Designing a minibinder against ribosomal protein bS16m

How can a small protein hold on to a surface that is partly oily and partly charged? The target, small ribosomal subunit protein bS16m, poses this problem with a patch of tyrosine, proline and aliphatic side chains bordered by arginines, lysines and an aspartate. A binder has to cover the nonpolar part while leaving the charges with either partners or water.

The target's sequence is: MLRIRLSRIGKKKKPSYRIVVAEAKAPRDGSYIEWIGTYDPMQNPPAININLDRAQYWLGHGAQPSDPVKRIIEKGNGLAAVGASAAGEDSAAAEEPSEESEA

The starting binder, 84 residues long, is: QFFYILDLLDEGYDVPTPIKQEVNFAAPDGTPRTEEALIFRDGDRLRARISASKFAGAETEEDRRSLAEHAIILLEIALEEQQQ

This is the structural model for those sequences.
């Protein structure tokens, strides 16, 4: 089974990632089939560089994206992400983000 | 102080009690920043709470939302690292 996932290349306090297609059983930070992009949260703004044509190719061939890769692909396509809301100090409980994912 | 509540994707992660998780990123002024988030279950939802101070200097709602999206990405990475 192929996955599209993040491979850590940074340090614990300075994370940086490659976006890779790899065998599901391969070590997360080990060998990969193709390097299709990078994610650098230590840039300002955080940097996403992804080859969307290669991402779509592998998705169309059954590769399963990990959750953070799903988000990165959405941002790289220019889609607005949902699921964030501001809350007051006492709010450990949910604010209900009611947002339009299909707009 | 304000917090953001973030909705995380849930691939069946085992979160029976809240988890403290560090998130490392650059502040808008370029300095490294470590923020602590709390990952927790809220009914059927997997959520996280993070201090709004991570978003200091974000001047528009779009910028704040974008930074929140990146916080979500980092938290989902951390969950995968913990639970493989």
């Amino acid at each position: 089974m192929l996955r599209i996932r993040l491979s850590r290349i940074g340090k614990k306090k300075k994370p940086s990632y490659r976006i890779v297609v790899a065998e599901a059983k391969a070590p997360r930070d080990g060998s990969y089939i193709e390097w299709i992009g990078t994610y650098d949260p230590m840039q300002n703004p955080p940097a996403i560089n992804i080859n969307l044509d290669r991402a779509q190719y592998w998705l169309g061939h059954g590769a399963q994206p990990s959750d953070p890769v799903k988000r990165i692909i959405e941002k790289g396509n220019g889609l607005a992400a949902v699921g964030a809301s501001a809350a007051g100090e006492d709010s450990a409980a949910a604010e209900e983000p009611s947002e339009e994912s299909e707009a | 102080q304000f917090f953001y509540i973030l909705d995380l994707l849930d691939e069946g992660y085992d979160v029976p009690t809240p988890i403290k998780q560090e998130v490392n990123f650059a502040a808008p002024d370029g300095t490294p920043r470590t923020e602590e988030a709390l990952i927790f279950r809220d009914g059927d939802r997997l959520r996280a709470r993070i201090s709004a101070s991570k978003f200091a200097g974000a001047e528009t709602e779009e910028d704040r939302r974008s930074l929140a999206e990146h916080a979500i990405i980092l938290l989902e990475i951390a969950l995968e690292e913990q639970q493989q």

All structures and outcomes here are computed predictions, and none has been tested at the bench.

In the starting model, the binder's helix lies across the target's Tyr39, Pro68 and Arg71, while its strands and loops reach the target's Asp67 and the loop around Met42. Each design below is made from the current lead, the best so far, and compared with it.

Binder Leu9, in the first strand, rests against the target's Asp67 and Lys70. What does Leu9Gly do? Predicted binding improves, and this design becomes the current lead. Gly9 only grazes the target's Asp67 and Arg71, but the binder shifts, gaining hydrogen bonds from its Glu11 and Ala26 to the target's backbone while losing others. Removing an oily side chain from beside charged groups may let the binder settle more comfortably.

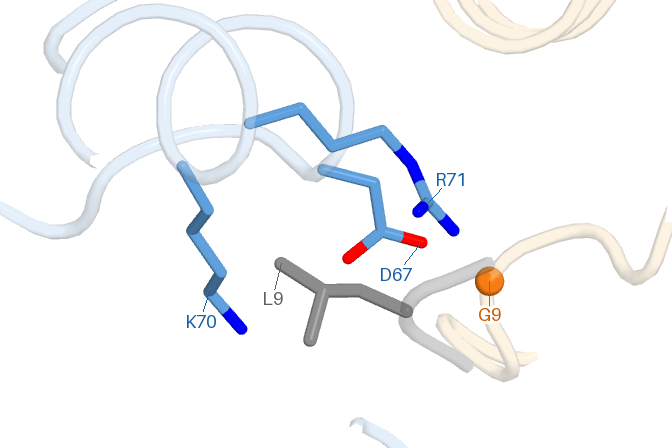
Leu9Gly beside the target's Asp67, Lys70 and Arg71, with the old side chain in gray, the new one in orange and target residues in blue. In every panel, a dashed line is a polar contact in that particular model; the text goes by what most predictions agree on, which may be fewer bonds.

In the binder's helix, His70 hydrogen-bonds to the target's Tyr39 and presses against that ring, Pro46 and Lys75. How does His70Leu fare? It is a far poorer predicted binder, and the mutation is dropped. The model finds no reliable placement for it, so there are no new contacts to read. Leucine offers neither a flat ring nor a hydrogen bond, and this spot may need both.

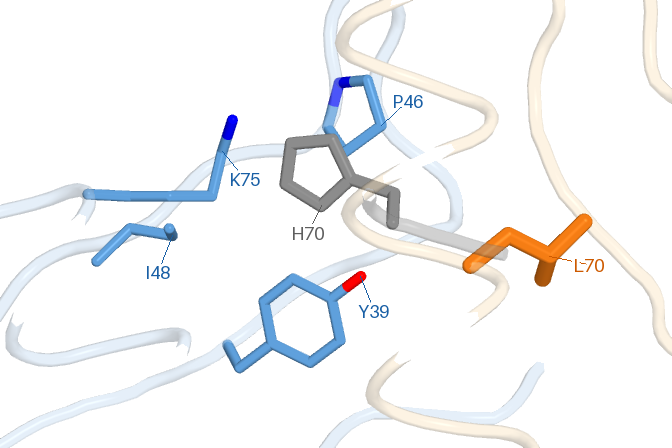
His70Leu laid onto the earlier pose, with the target's Tyr39, Pro46, Ile48 and Lys75.

One helical turn along, binder Ile73 sits against the target's Tyr39, Arg71 and Ile72. What follows from Ile73Tyr? Predicted binding is greatly reduced, so isoleucine stays. Again, no trustworthy arrangement of the complex emerges. The space is probably fitted to a compact nonpolar group, and a long phenol ring may keep the helix from seating.

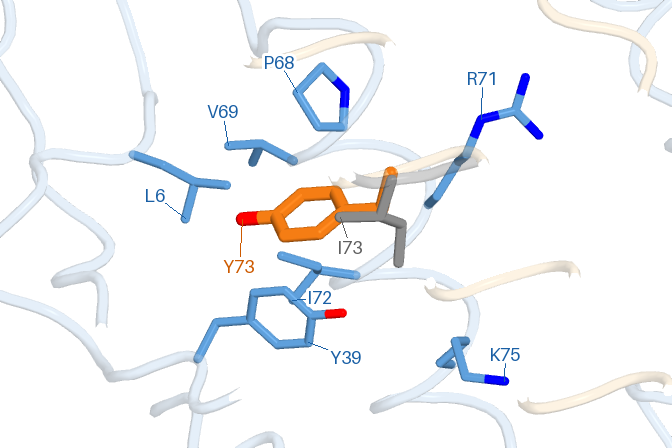
Ile73Tyr laid onto the earlier pose, among target residues including Tyr39, Pro68, Arg71 and Ile72.

Binder Lys54 lies in a loop and has no lasting contact with the target. What is the effect of Lys54Phe? The result is a better predicted binder, which takes over as the current lead. Phe54 makes no lasting contact either, yet the pose moves: binder Pro32 meets target Met42, binder Ile77 meets target Tyr39, and binder Glu11 loses its bonds to target Arg3 and Asp67. Any benefit is presumably indirect, and the contacts do not reveal its cause.

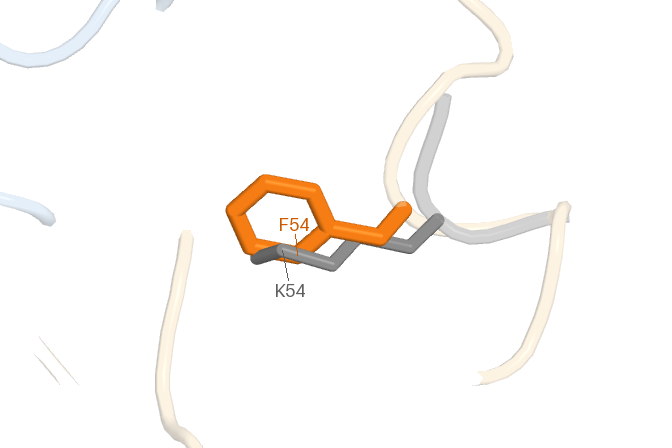
Lys54Phe with the old binder laid onto the new pose and no target residue near enough to draw.

In this new pose, binder His70 touches the target's Ile48 as well as Tyr39, Pro46 and Lys75, and keeps its hydrogen bond to Tyr39. What does His70Leu do here? Predicted binding again falls sharply, and histidine is retained. The complex has no dependable pose. The same result in two backgrounds suggests that nonpolar bulk alone cannot replace the imidazole.

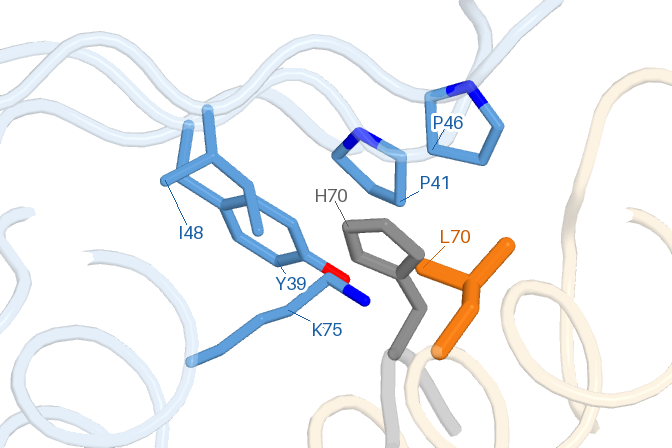
His70Leu near the target's Tyr39, Pro41, Pro46, Ile48 and Lys75.

Binder Ile73 contacts the target's Tyr39, Arg71 and Ile72, and its neighbour Leu74 covers the target's Pro41. What happens with Ile73Val and Leu74Ser together? The pair gives a much poorer predicted binder and is set aside. Val73 no longer reaches target Ile72, Ser74 leaves Pro41 and merely brushes Tyr39, and binder His70 loses its packing against Tyr39 and Lys75. Smaller side chains probably leave the nonpolar patch underfilled, though the blame cannot be divided between them.

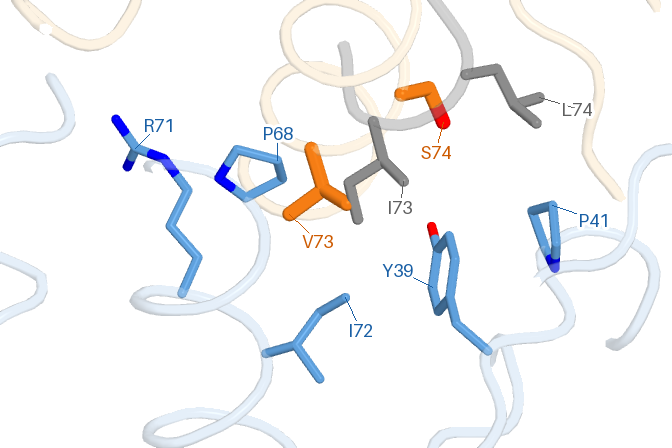
Ile73Val and Leu74Ser facing the target's Tyr39, Pro41, Pro68, Arg71 and Ile72.

Binder Arg64 belongs to the helix but holds no steady contact with the target. How does Arg64Tyr compare? Predicted binding is reduced, and the current lead stands. Tyr64 just skims Glu100 in the target's acidic tail. The binder shifts so that its Glu11 engages the target's Arg3, Ser66 and Asp67, while its Pro32 leaves Met42 and its His70 leaves Ile48. That exchange may be unfavorable, but why this mutation prompts it is unclear.

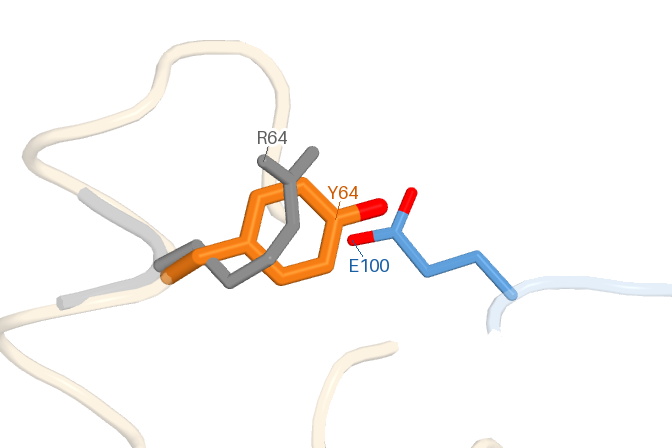
Arg64Tyr with the target's Glu100, the old binder laid onto the new pose.

In the current lead, binder Glu11 forms a salt bridge with target Arg71 and also lies near the like charge of target Asp67. What if Glu11Ser is combined with Arg64Tyr, at the helix position that has no steady contact? Predicted binding improves, and both mutations pass into the new current lead. Ser11 lightly touches Asp67, Tyr64 has no regular partner, and the pose adjusts. Since Arg64Tyr alone was harmful in the same background, the gain likely depends on Glu11Ser. Relieving repulsion from Asp67 may be worth more than the lost salt bridge.

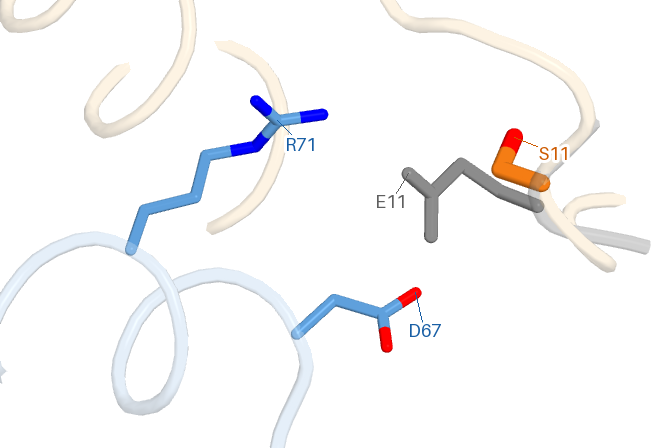
Glu11Ser beside the target's Asp67 and Arg71.

Binder His70 still bonds to target Tyr39, while binder Glu76 lies along target Asp67, Pro68 and Arg71, pairing with the arginine's charge. What comes of His70Asp with Glu76Asp? This is a far poorer predicted binder, and neither mutation is kept. Asp70 gains a salt bridge to target Lys75 but loses Tyr39 and Ile48. Asp76 keeps the bridge to Arg71 but packs only against Pro68. Charge pairing apparently cannot make up for the lost fit, which agrees with the His70Leu results, although either mutation could contribute.

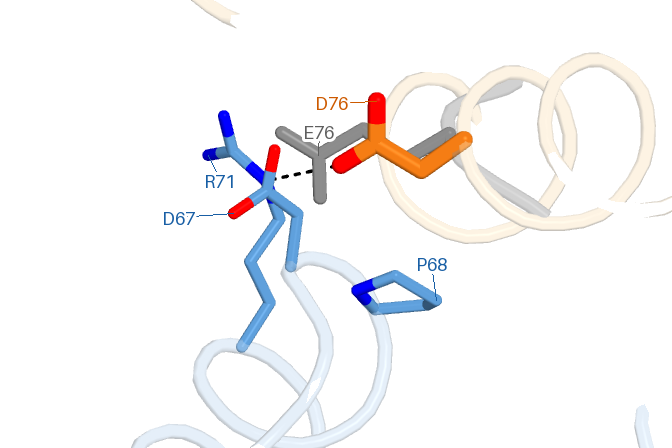
Glu76Asp with the target's Asp67, Pro68 and Arg71.

Binder Glu69, in the helix, makes a salt bridge with target Lys75. Where does Glu69Tyr lead? Predicted binding drops steeply, so glutamate remains. Tyr69 lies against the target's Arg71 and Lys75 and hydrogen-bonds to the backbone of Arg71, with a shift in pose. Those contacts look reasonable, but this basic edge of the site seems to prefer a negative charge to a neutral ring.

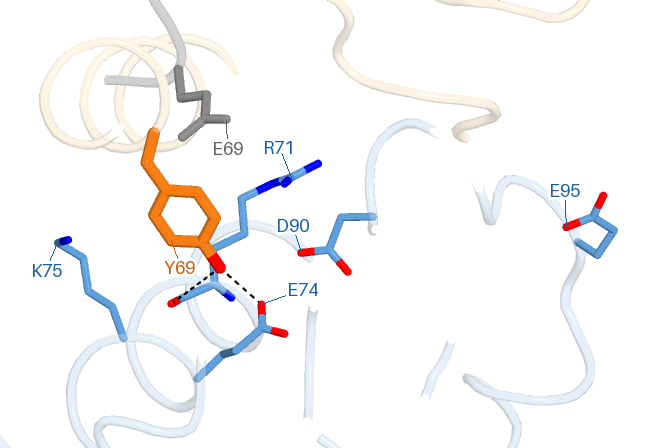
Glu69Tyr among target residues including Arg71, Glu74 and Lys75.

In the binder's second strand, Ala26 nestles against the target's Met42 and Gln43, and its backbone hydrogen-bonds to Asn44. What does Ala26Met bring? It yields a poorer predicted binder and is not carried forward. Met26 touches all of these residues, but its backbone bond moves to target Pro41, and binder Pro28 now bonds to Asn44. The longer side chain may displace a close fit that alanine allows.

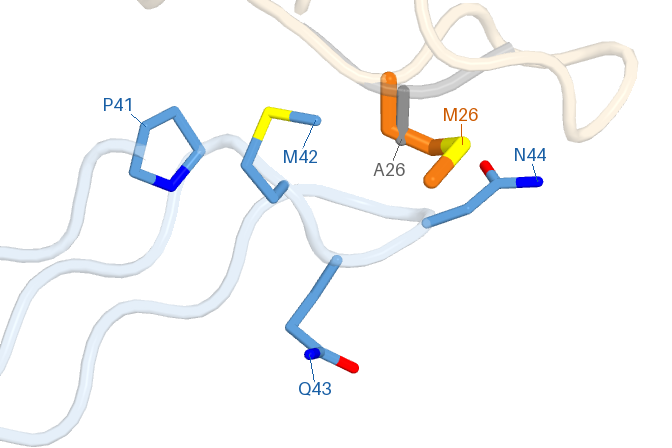
Ala26Met against the target's Pro41, Met42, Gln43 and Asn44.

The binder's own Ser66, in its helix, hydrogen-bonds to target Lys75. What is the result of Ser66Phe? Predicted binding is strongly reduced, and the mutation is discarded. The ring finds the target's Pro45, Pro46 and Leu79, but Lys75 loses its hydrogen bond, its salt bridge with binder Glu69 and its packing with binder His70. The new nonpolar contact seems to come at the cost of the whole arrangement around that lysine.

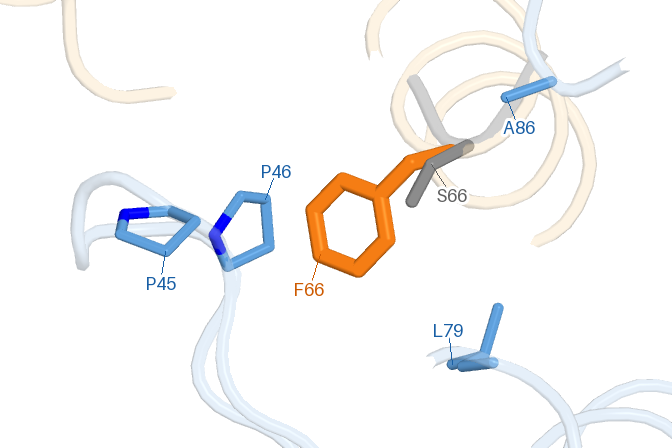
Ser66Phe near the target's Pro45, Pro46, Leu79 and Ala86, the old binder laid onto the new pose.

Binder Tyr64 has no persistent partner on the target. How does Tyr64Phe turn out? Predicted binding is essentially unchanged, and the current lead keeps its tyrosine. Phe64 likewise stays clear of steady contact, so the hydroxyl appears to matter little.

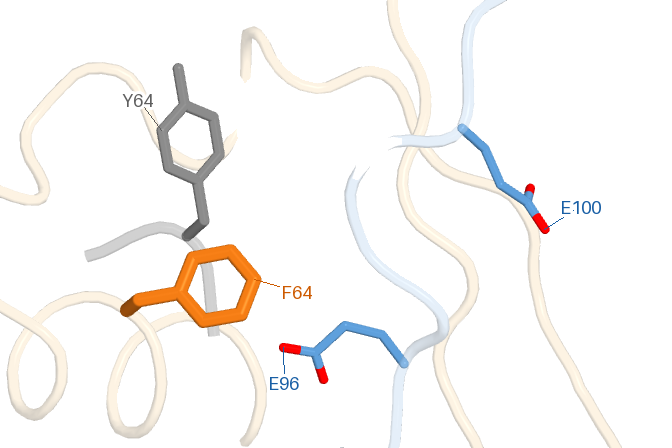
Tyr64Phe with the target's Glu96 and Glu100.

Near the end of the helix, binder Glu80 touches target Pro68 and hydrogen-bonds to the backbone of target Asp67. What does Glu80Asp change? It makes a better predicted binder and becomes the current lead. Asp80 keeps the contact with Pro68 but gives up the hydrogen bond as the pose shifts. A shorter acid may sit more easily near the negative Asp67, though the contacts alone do not explain the gain.

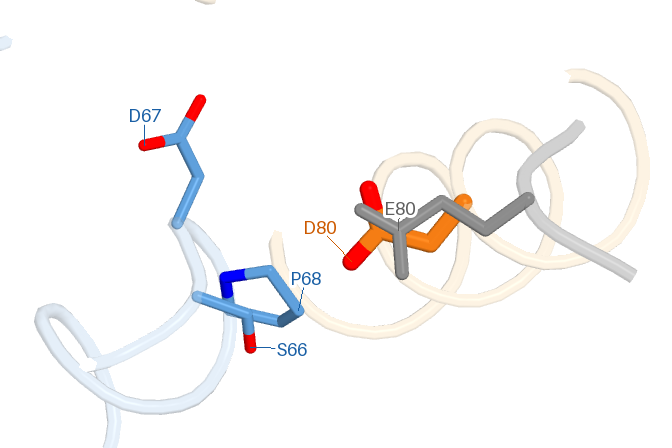
Glu80Asp beside the target's Ser66, Asp67 and Pro68.

Binder Phe2 lies in a loop without steady target contact, while binder Ile73 remains against the target's Tyr39, Arg71 and Ile72. How do Phe2Asp and Ile73Asp do together? Predicted binding is much weaker, and both are rejected. Asp2 finds no stable partner. Asp73 forms salt bridges with target Arg71 and Lys75 but abandons Tyr39 and Ile72, and binder Ser66 loses its bond to Lys75. Placing a charge on the nonpolar patch is the likelier cause, although an effect of Phe2Asp cannot be excluded.

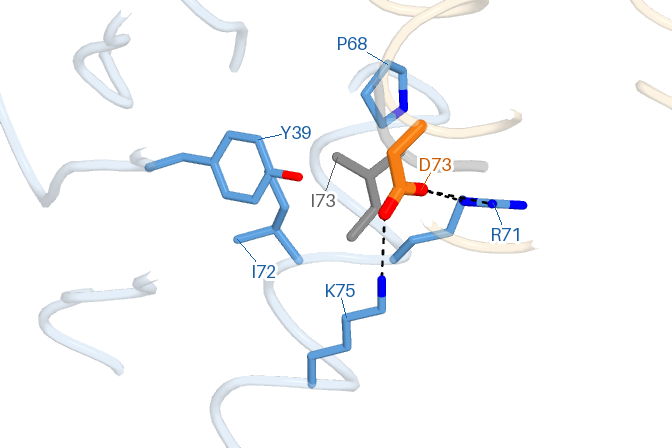
Ile73Asp among the target's Tyr39, Pro68, Arg71, Ile72 and Lys75.

Binder Ile5, in the first strand, makes no consistent contact with the target. What about Ile5Met? Predicted binding stays about the same, and the current lead is unaltered. Met5 only glances off Ser98 in the target's tail, probably too fleetingly to matter.

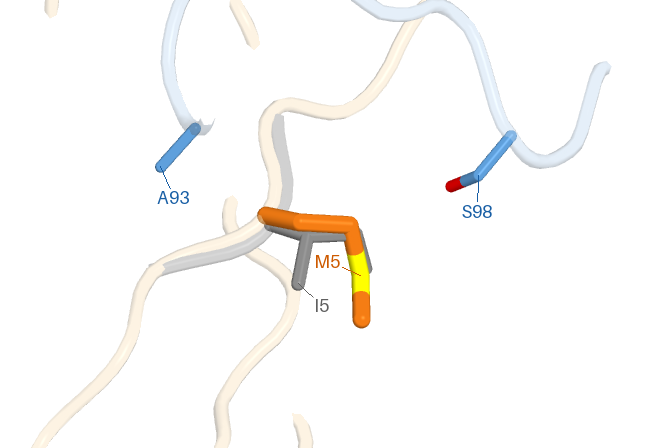
Ile5Met with the target's Ala93 and Ser98, the old binder laid onto the new pose.

The best design overall carries Leu9Gly, Glu11Ser, Lys54Phe, Arg64Tyr and Glu80Asp. It is a far better predicted binder than the start, and its interface is modelled with confidence.

Its sequence is: QFFYILDLGDSGYDVPTPIKQEVNFAAPDGTPRTEEALIFRDGDRLRARISASFFAGAETEEDYRSLAEHAIILLEIALDEQQQ

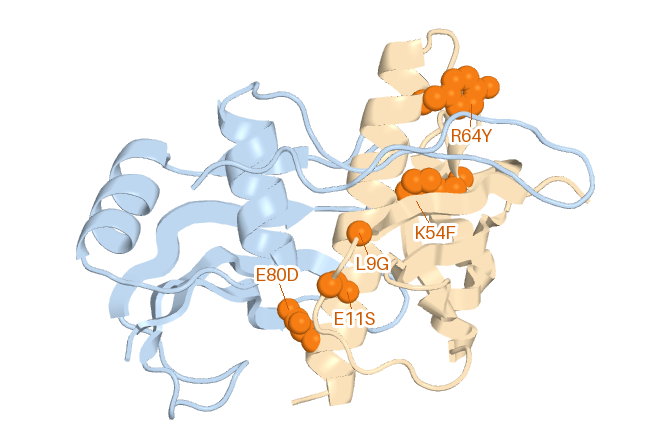
The final complex, with the target in pale blue, the binder in pale orange and side chains that differ from the start as orange spheres.

For this target, the predictions favor a helix with a closely fitted, largely nonpolar centre. Binder position 70 suits histidine, which both packs against and hydrogen-bonds to target Tyr39, and position 73 suits isoleucine. Binder Leu74 and Ile77 extend the cover over the target's Pro41, Leu6, Tyr17 and Pro68, though Leu74 was changed only in a pair and Ile77 never.

Around that centre, the predictions favor polar partners for the target's basic residues: binder Ser66 and Glu69 for Lys75, with binder Glu76 meeting Arg71 and the untested Glu81 meeting Arg8. Near target Asp67 they favor smaller side chains, namely glycine at binder position 9, serine at 11 and aspartate at 80, and against the target's Met42 loop they prefer alanine to methionine at 26. Phenylalanine at binder position 54 helps for reasons the contacts leave open. The changes to avoid are added bulk or charge at position 73, thinner nonpolar cover, loss of the histidine, and aromatic rings in place of the partners of Lys75, even when the replacement makes new contacts of its own.